# Reading an antibody interface on an HTH HARE-type domain

The surface this binder covers is made mostly of helices and loops, with a small contribution from a strand, and it mixes charged, polar and hydrophobic side chains. It belongs to a bacterial HTH HARE-type domain-containing protein.

Target sequence: MDSKIPESLLDLQDALLSAQLRAVRQLKARKTKKQRPKKSQSMSNIDMSIDILKRTRHPLHISEIITQVKTTYGVDLDRESLVSALVKKVHRNQGVSRTSPNTFEVSNR

The binder is an antibody Fv, the paired variable domains of a heavy chain (HC) and a light chain (LC).

Starting design: VH: QVQLVQSGAEVKKPGASVKVSCKAFGYTFTKHTIHWVRQAPGQGLEWVGWIYPKLGYKNYAQKFQGRVTMTRDTSISTAYMELSRLRSDDTAVYYCARDLLALFAFDIWGQGTMVTVSS VL: DIQMTQSPSSVSASVGDRVTIACRASESIRFWLNWYQQRPGKAPQLLIYAASKLQSGVPSRFSGSGSGTDFTLTINSLQPEDFATYYCQQFYEDPLTFGGGTKLEIK

Predicted complex (target, then binder):
Amino acid sequence: MDSKIPESLLDLQDALLSAQLRAVRQLKARKTKKQRPKKSQSMSNIDMSIDILKRTRHPLHISEIITQVKTTYGVDLDRESLVSALVKKVHRNQGVSRTSPNTFEVSNR
Amino acid sequence: QVQLVQSGAEVKKPGASVKVSCKAFGYTFTKHTIHWVRQAPGQGLEWVGWIYPKLGYKNYAQKFQGRVTMTRDTSISTAYMELSRLRSDDTAVYYCARDLLALFAFDIWGQGTMVTVSS
Amino acid sequence: DIQMTQSPSSVSASVGDRVTIACRASESIRFWLNWYQQRPGKAPQLLIYAASKLQSGVPSRFSGSGSGTDFTLTINSLQPEDFATYYCQQFYEDPLTFGGGTKLEIK
């Protein structure tokens, strides 16, 4: 018989989340690219980027990081702000390495 | 068409080594990480490790550390997995799989290479 | 290491049925969970990535849900070609790990 969450409710939830994602992407496309991420997410822009680098397992150029954050998290990152934040992590020896200009990886490998 | 084509089946004795190849077609070999996954007969899937072809970075599951070596030849778009000091419980189908950046998943798998270890 | 537990280990169902397969991670993997289908004698094929996103070319009768530690694959209106074994897999951290599999038999 039924689990604690009916399948019809789960299907409805999926449809609603998909529609919401499309709407959010439309609204973000109408706003300036400098908008900071908000909502109930607790991850910062730098945290999202480090997450992508961890999943990737190899160095990524800054443009690829921005693309993957947009694909995965739906957030448009400002290139210069992100480079500055990643460079700070490199200088502070905080788990990020720079392998070439504008190219970063997680350093505990 | 995007595909990974693996070398043919191998029969080995305990203590020997085996080297399985995985040739990539239809995409830029150096842009995506290759993983190796094995499946013993009638059993589930077990991750062995990965190699990043462009730079040769690699990581192995702990149980294979010291017995597995992953390499590649970028001039022929081919990844290799060598497993040494074979024992009977290494009998399995060995798969290579592409780790697609946009998905963070194994979107393309090789056909598998059966490695049989028997006396 | 993150252990992935699938249930049930096997299921028999009829064409047209709805089948639900569960996958539990031993610790949170957020949404970094993939589902694969393996037909007898074939390599696995990607069905679902990032917990709920449908891979290109996969029929819409397949869906995935969940986050954190509890995940579900649902197959609506089961078809004869869905006879296969299904695996979940976490992509959160090395070593990457798979569930034990769920064998689906079609009557």

All structures and outcomes here are computed predictions, unconfirmed by experiment. Numbering runs sequentially along each chain and follows no antibody scheme. Each mutant is made from, and compared with, the baseline, meaning the best design so far.

## HC W50D

HC Trp50, in CDR-H2, rests against target Arg57. Should the binder carry W50D, its predicted affinity falls sharply, so the baseline stays.

The mutant cannot be placed reliably on the target. Aspartate can in principle pair with arginine, so the trouble may lie in how the surrounding binder residues accommodate a charge where a large ring used to sit.

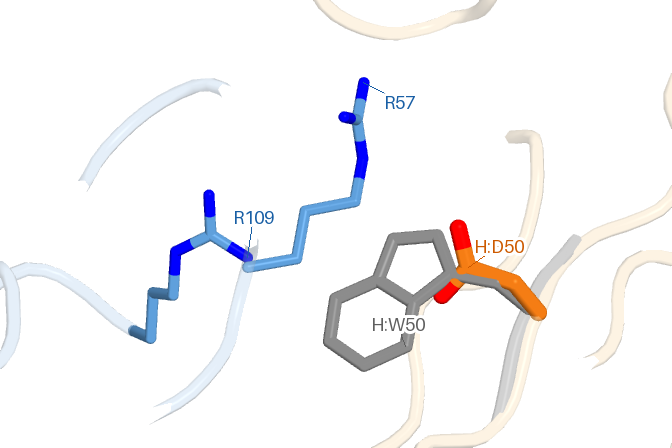
HC W50D, overlaid on the earlier pose, with the old side chain gray, the new one orange, and target Arg57 and Arg109 blue. The close-ups each come from a single predicted structure, whose polar contacts are dashed; some don't hold up in repeat predictions, and the text doesn't count them.

## HC F104L + LC K53R

HC Phe104, in CDR-H3, lies against target Ile52, Arg55 and Thr56, while LC Lys53, in CDR-L2, only grazes target Thr71 and Thr72. In the prediction, F104L + K53R makes for a much worse binder, and the pair is dropped.

No dependable binding position emerges. Both mutations look conservative, one staying hydrophobic and the other positive, and this mutant alone cannot separate their effects.

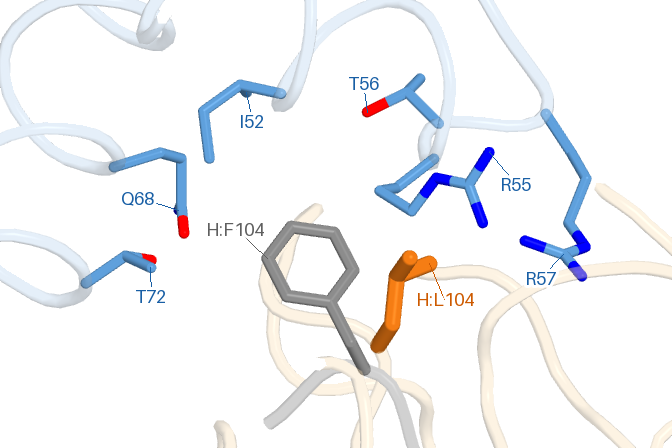
HC F104L among target Ile52, Arg55, Thr56 and Arg57.

## LC R30W + LC F91D

LC Arg30, in CDR-L1, forms a salt bridge with target Asp51 and a hydrogen bond to target Tyr73, though it sits near the like charge of target Arg55. LC Phe91, in CDR-L3, leans on target Arg57. For R30W + F91D, we'd expect binding to be far weaker than the baseline's.

The new contacts are uncertain. Losing a charge pair, losing aromatic packing, or both could be responsible.

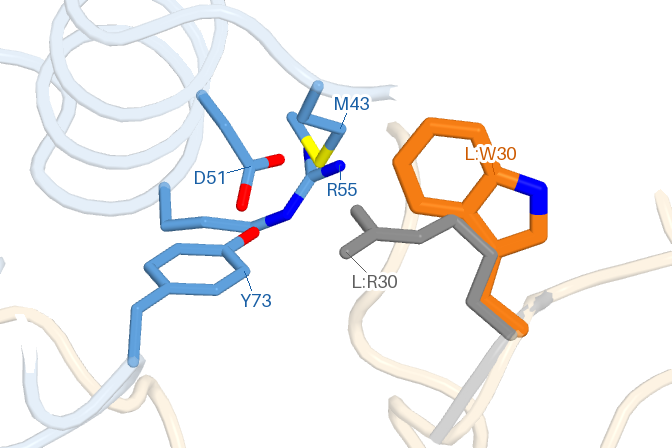
LC R30W, superimposed on the earlier pose, near target Asp51, Arg55 and Tyr73.

## HC F104L

Here leucine replaces HC Phe104, the ring against target Ile52, Arg55 and Thr56, with no other change. With F104L, modelled binding drops.

Although the mutant's placement is unclear, the loss now traces to a single position. Hydrophobicity alone seems insufficient: a smaller, branched leucine probably cannot cover the helix as a flat ring does.

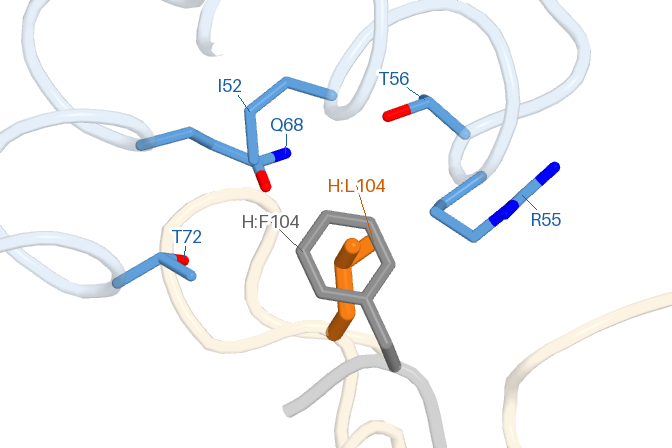
HC F104L beside target Ile52, Arg55 and Thr56.

## HC F104T + LC W32E

This mutant exchanges two rings: HC Phe104, on target Ile52, Arg55 and Thr56, and LC Trp32 of CDR-L1, on target Arg55 and Thr72. Predicted binding deteriorates greatly versus the baseline.

There is no trustworthy pose to inspect. Both rings normally flank target Arg55, and a plausible reading is that a glutamate's opposite charge cannot make up for the lost packing.

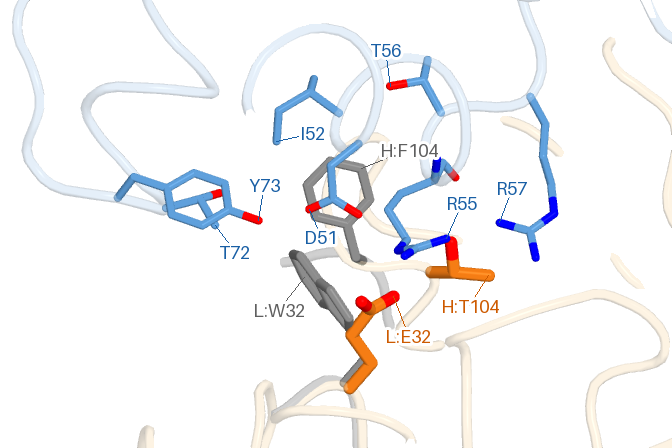
LC W32E and HC F104T, laid onto the earlier pose, with target Ile52, Arg55, Thr56 and Thr72.

## LC R30N

Asparagine replaces LC Arg30, the partner of target Asp51 and Tyr73. In our computational screen, R30N is predicted to weaken binding, so arginine stays.

LC Asn30 makes no lasting contact with the target. It is neutral and probably too short to reach, which suggests that the arginine's salt bridge and hydrogen bond outweigh any repulsion from target Arg55.

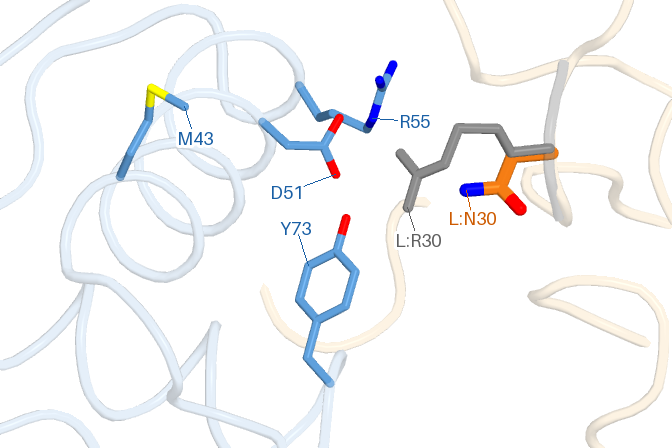
LC R30N with target Met43, Asp51, Arg55 and Tyr73.

## HC F104W

Tryptophan enlarges the HC Phe104 ring that covers target Ile52, Arg55 and Thr56. Should the binder carry F104W, its affinity is expected to fall steeply.

The complex has no well-defined arrangement. Taken with the leucine mutant, this suggests that the site selects for size and shape, and that a fused double ring is too bulky.

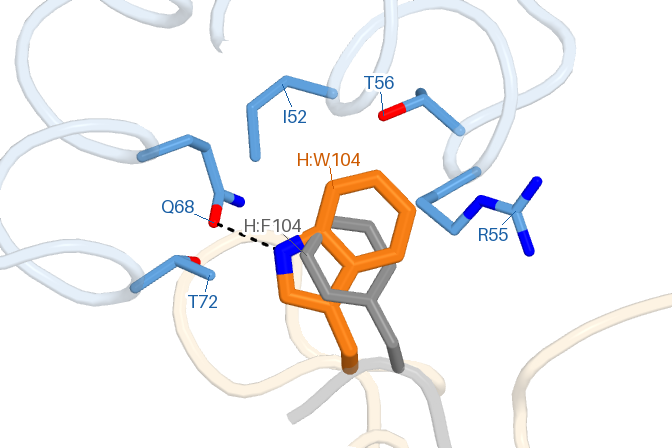
HC F104W next to target Ile52, Arg55 and Thr56.

## HC L101I + LC W32Y

HC Leu101, in CDR-H3, touches target Thr56 and Leu60, and LC Trp32 lies on target Arg55 and Thr72. Against the target, L101I + W32Y makes for a worse binder in the prediction.

Its contacts cannot be read with confidence. Isoleucine branches closer to the backbone and tyrosine offers less ring surface, so either might loosen the fit.

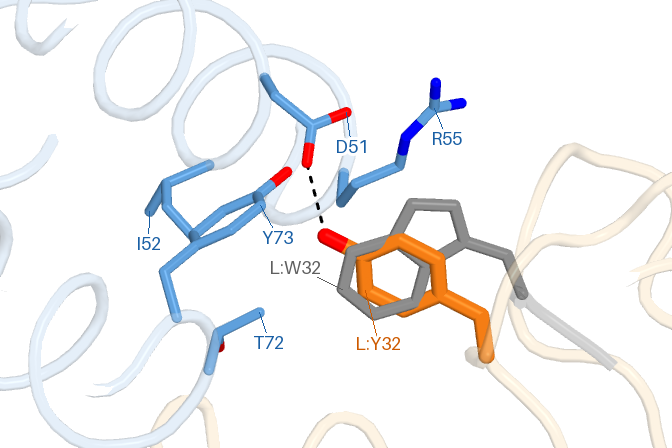
LC W32Y with target Asp51, Arg55, Thr72 and Tyr73.

## HC W50N + LC R30F

Asparagine replaces HC Trp50, which meets target Arg57, and phenylalanine replaces LC Arg30, which bonds to target Asp51 and Tyr73. For this mutant, we'd expect much weaker binding than the baseline's.

No convincing pose is found. Phenylalanine can form neither of the arginine's polar bonds, a likely cost given R30N, but the share owed to W50N is unknown.

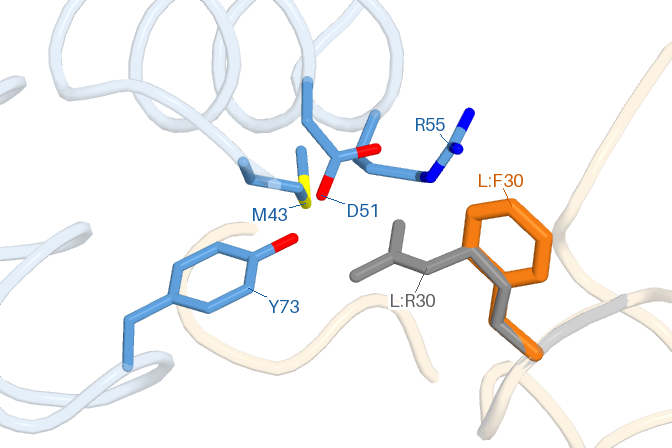
LC R30F, placed on the earlier pose, near target Asp51, Arg55 and Tyr73.

## HC Y52H + HC Y57K

Both positions lie in CDR-H2. HC Tyr52 rests on target His58, while HC Tyr57 contacts target Pro59 and Glu105 and hydrogen-bonds to the latter. With Y52H + Y57K, computed binding drops, and the starting design remains the baseline.

The binding geometry is unresolved. Lysine might attract target Glu105, but any such benefit apparently fails to offset the loss of the two tyrosines.

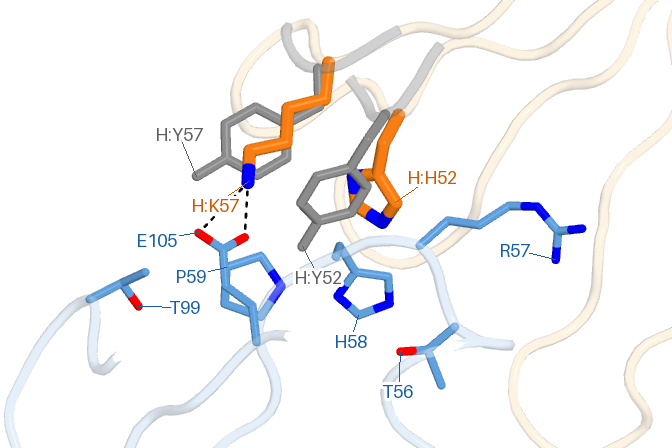
HC Y57K and HC Y52H with target His58, Pro59 and Glu105.

## HC W50D + HC D99V

HC Trp50 sits against target Arg57, and HC Asp99, in CDR-H3, only brushes target Arg55 and Arg57. With W50D + D99V, predicted binding improves over the baseline, and both mutations are carried forward.

HC Asp50 now forms a salt bridge with target Arg57, HC Val99 has no consistent target contact, and HC Tyr57 gains packing on target His58. Since W50D alone fares so poorly, its value depends on D99V. Perhaps removing a nearby negative charge lets HC Asp50 settle beside the arginine. D99V is never tried alone, so its independent effect is unknown.

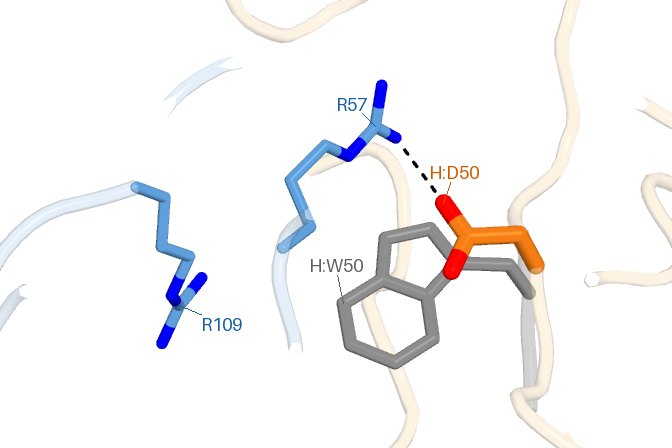
HC W50D with target Arg57 and Arg109.

## HC Y52H + LC F91S

In the new baseline, HC Tyr52 still rests on target His58, and LC Phe91 only skims target Arg55 and Arg57. In our screen, Y52H + F91S is predicted to weaken binding severely, and neither mutation is kept.

The mutant lacks a reliable pose. Histidine may cover target His58 less well, or serine may remove bulk that supports the binder's loops.

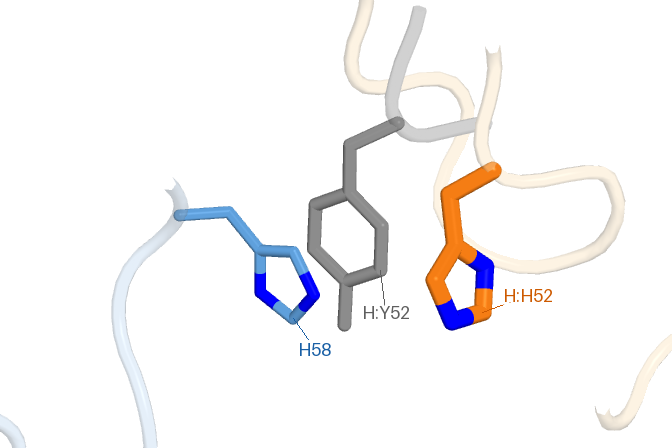
HC Y52H beside target His58.

## LC K53R

LC Lys53 makes only glancing contact with target Thr71 and Thr72. Should the binder carry K53R, its predicted affinity holds about steady, and the baseline keeps lysine.

LC Arg53 hydrogen-bonds to the backbone of both threonines. Bonds at an interface's edge often just replace bonds to water, which may be why these add no clear benefit.

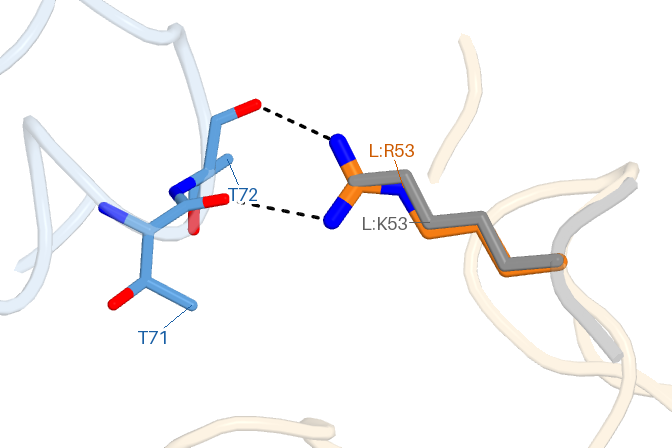
LC K53R with target Thr71 and Thr72.

## HC Y52L

Leucine takes the place of HC Tyr52, the ring on target His58. Y52L makes for a worse binder, as modelled.

HC Leu52 still touches target His58, so the contacts alone do not explain the loss. An aromatic face may suit the histidine ring better than a branched aliphatic group does.

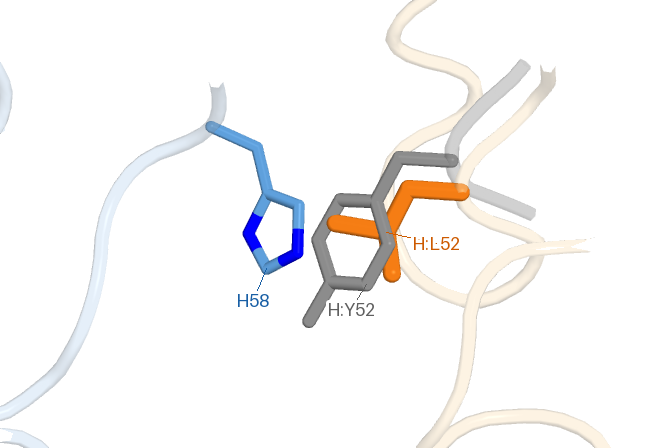
HC Y52L next to target His58.

## LC Y92E

LC Tyr92, in CDR-L3, uses its backbone to hydrogen-bond with target Arg55. For Y92E, we'd expect binding on par with the baseline's, and the mutation is not adopted.

LC Glu92 keeps that bond, which needs no particular side chain. Elsewhere, packing appears between HC Tyr57 and target Glu105 and between LC Phe91 and target Arg55. It disappears between LC Arg30 and target Met43 and between LC Trp32 and target Asp51. These shifts may roughly cancel.

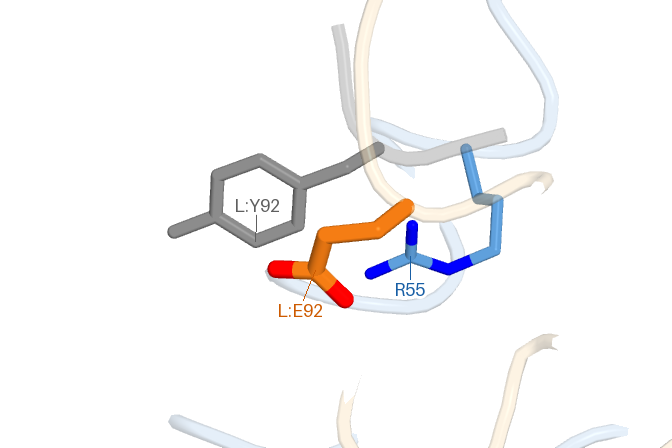
LC Y92E beside target Arg55.

## HC H35Y

HC His35, in CDR-H1, just reaches target Arg57. With H35Y, modelled binding drops, so histidine stays.

HC Tyr35 touches that arginine only lightly too, leaving no explanation in the contacts. The larger ring might crowd neighbouring binder residues.

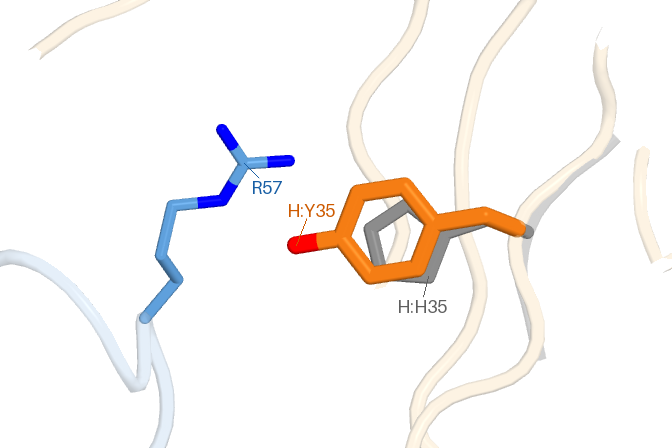
HC H35Y near target Arg57.

## HC L55I

HC Leu55, in CDR-H2, lies against target Pro59. With L55I, predicted binding improves over the baseline, and the mutation is carried forward.

HC Ile55 meets the same proline, so no new partner accounts for the gain. Its branching may fit the proline ring more snugly or steady the loop.

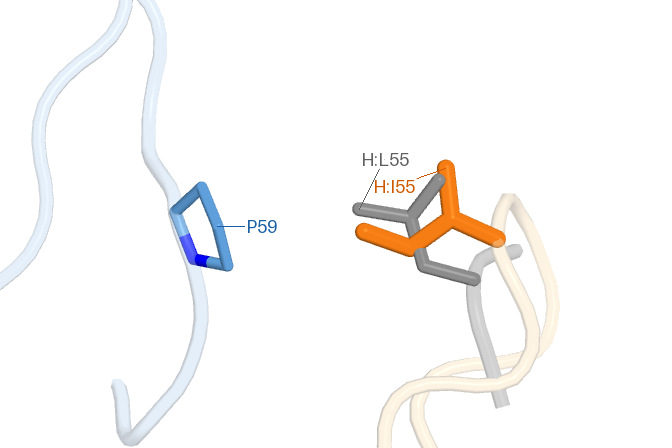
HC L55I beside target Pro59.

## HC F104R

Arginine replaces HC Phe104 over target Ile52, Arg55 and Thr56. In our screen, F104R is predicted to weaken binding greatly, and phenylalanine is retained.

HC Arg104 hydrogen-bonds to target Thr56 and the backbone of target Ile52, and lies against target Arg55. Those bonds probably cannot repay the cost of losing the ring and partly burying one positive charge beside another.

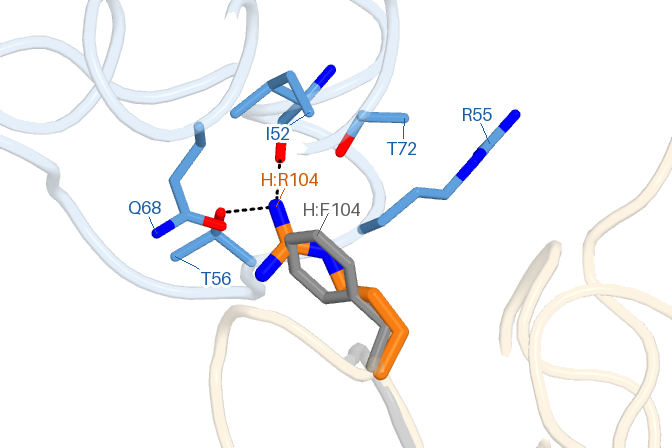
HC F104R with target Ile52, Arg55 and Thr56.

## The resulting design

The best design carries HC W50D + HC L55I + HC D99V. It is predicted to bind far better than the starting design, with moderate confidence in the modelled interface.

Final sequence: VH: QVQLVQSGAEVKKPGASVKVSCKAFGYTFTKHTIHWVRQAPGQGLEWVGDIYPKIGYKNYAQKFQGRVTMTRDTSISTAYMELSRLRSDDTAVYYCARVLLALFAFDIWGQGTMVTVSS VL: DIQMTQSPSSVSASVGDRVTIACRASESIRFWLNWYQQRPGKAPQLLIYAASKLQSGVPSRFSGSGSGTDFTLTINSLQPEDFATYYCQQFYEDPLTFGGGTKLEIK

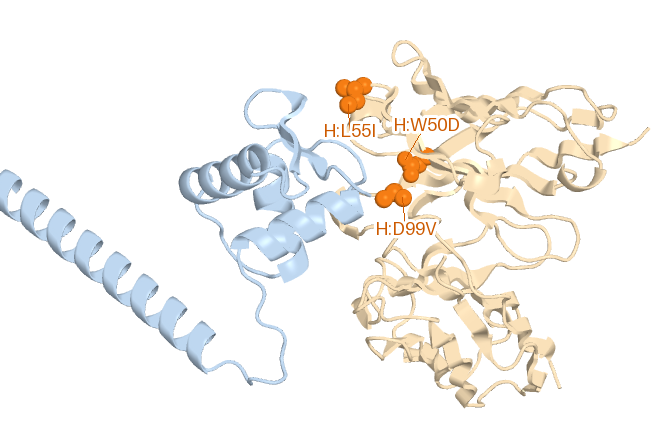
The whole final complex, with the target pale blue, the binder pale orange, and side chains that differ from the start as orange spheres.

## What this target wants from a binder

Along the target's helices, the predictions favor well-fitted aromatic rings. HC Phe104 covers target Ile52, Arg55 and Thr56, and outperforms leucine, tryptophan and arginine. LC Trp32 also flanks target Arg55, and LC Phe31 covers target Thr72 and Tyr73, though neither is tested alone. Beside them, a long positive side chain, LC Arg30, reaches target Asp51 and Tyr73.

At the target's loop, the predictions favor acidic partners for Arg57: LC Asp94 and HC Asp50, the latter accompanied by HC Val99. HC Trp47, LC Phe91 and LC Leu96 pack around the same arginine. Target His58 is best served by aromatic HC Tyr52, and target Pro59 by branched, hydrophobic HC Ile55. HC Tyr57 spans this loop and hydrogen-bonds to target Glu105 and Arg109.

LC positions 53 and 92 tolerate the single mutations tried. The predictions argue against resizing or charging HC Phe104, shortening LC Arg30, removing the ring of HC Tyr52, enlarging HC His35, or introducing HC Asp50 while HC Asp99 remains. They reward close fit and charge pairing in a compatible neighbourhood more than extra hydrogen bonds alone.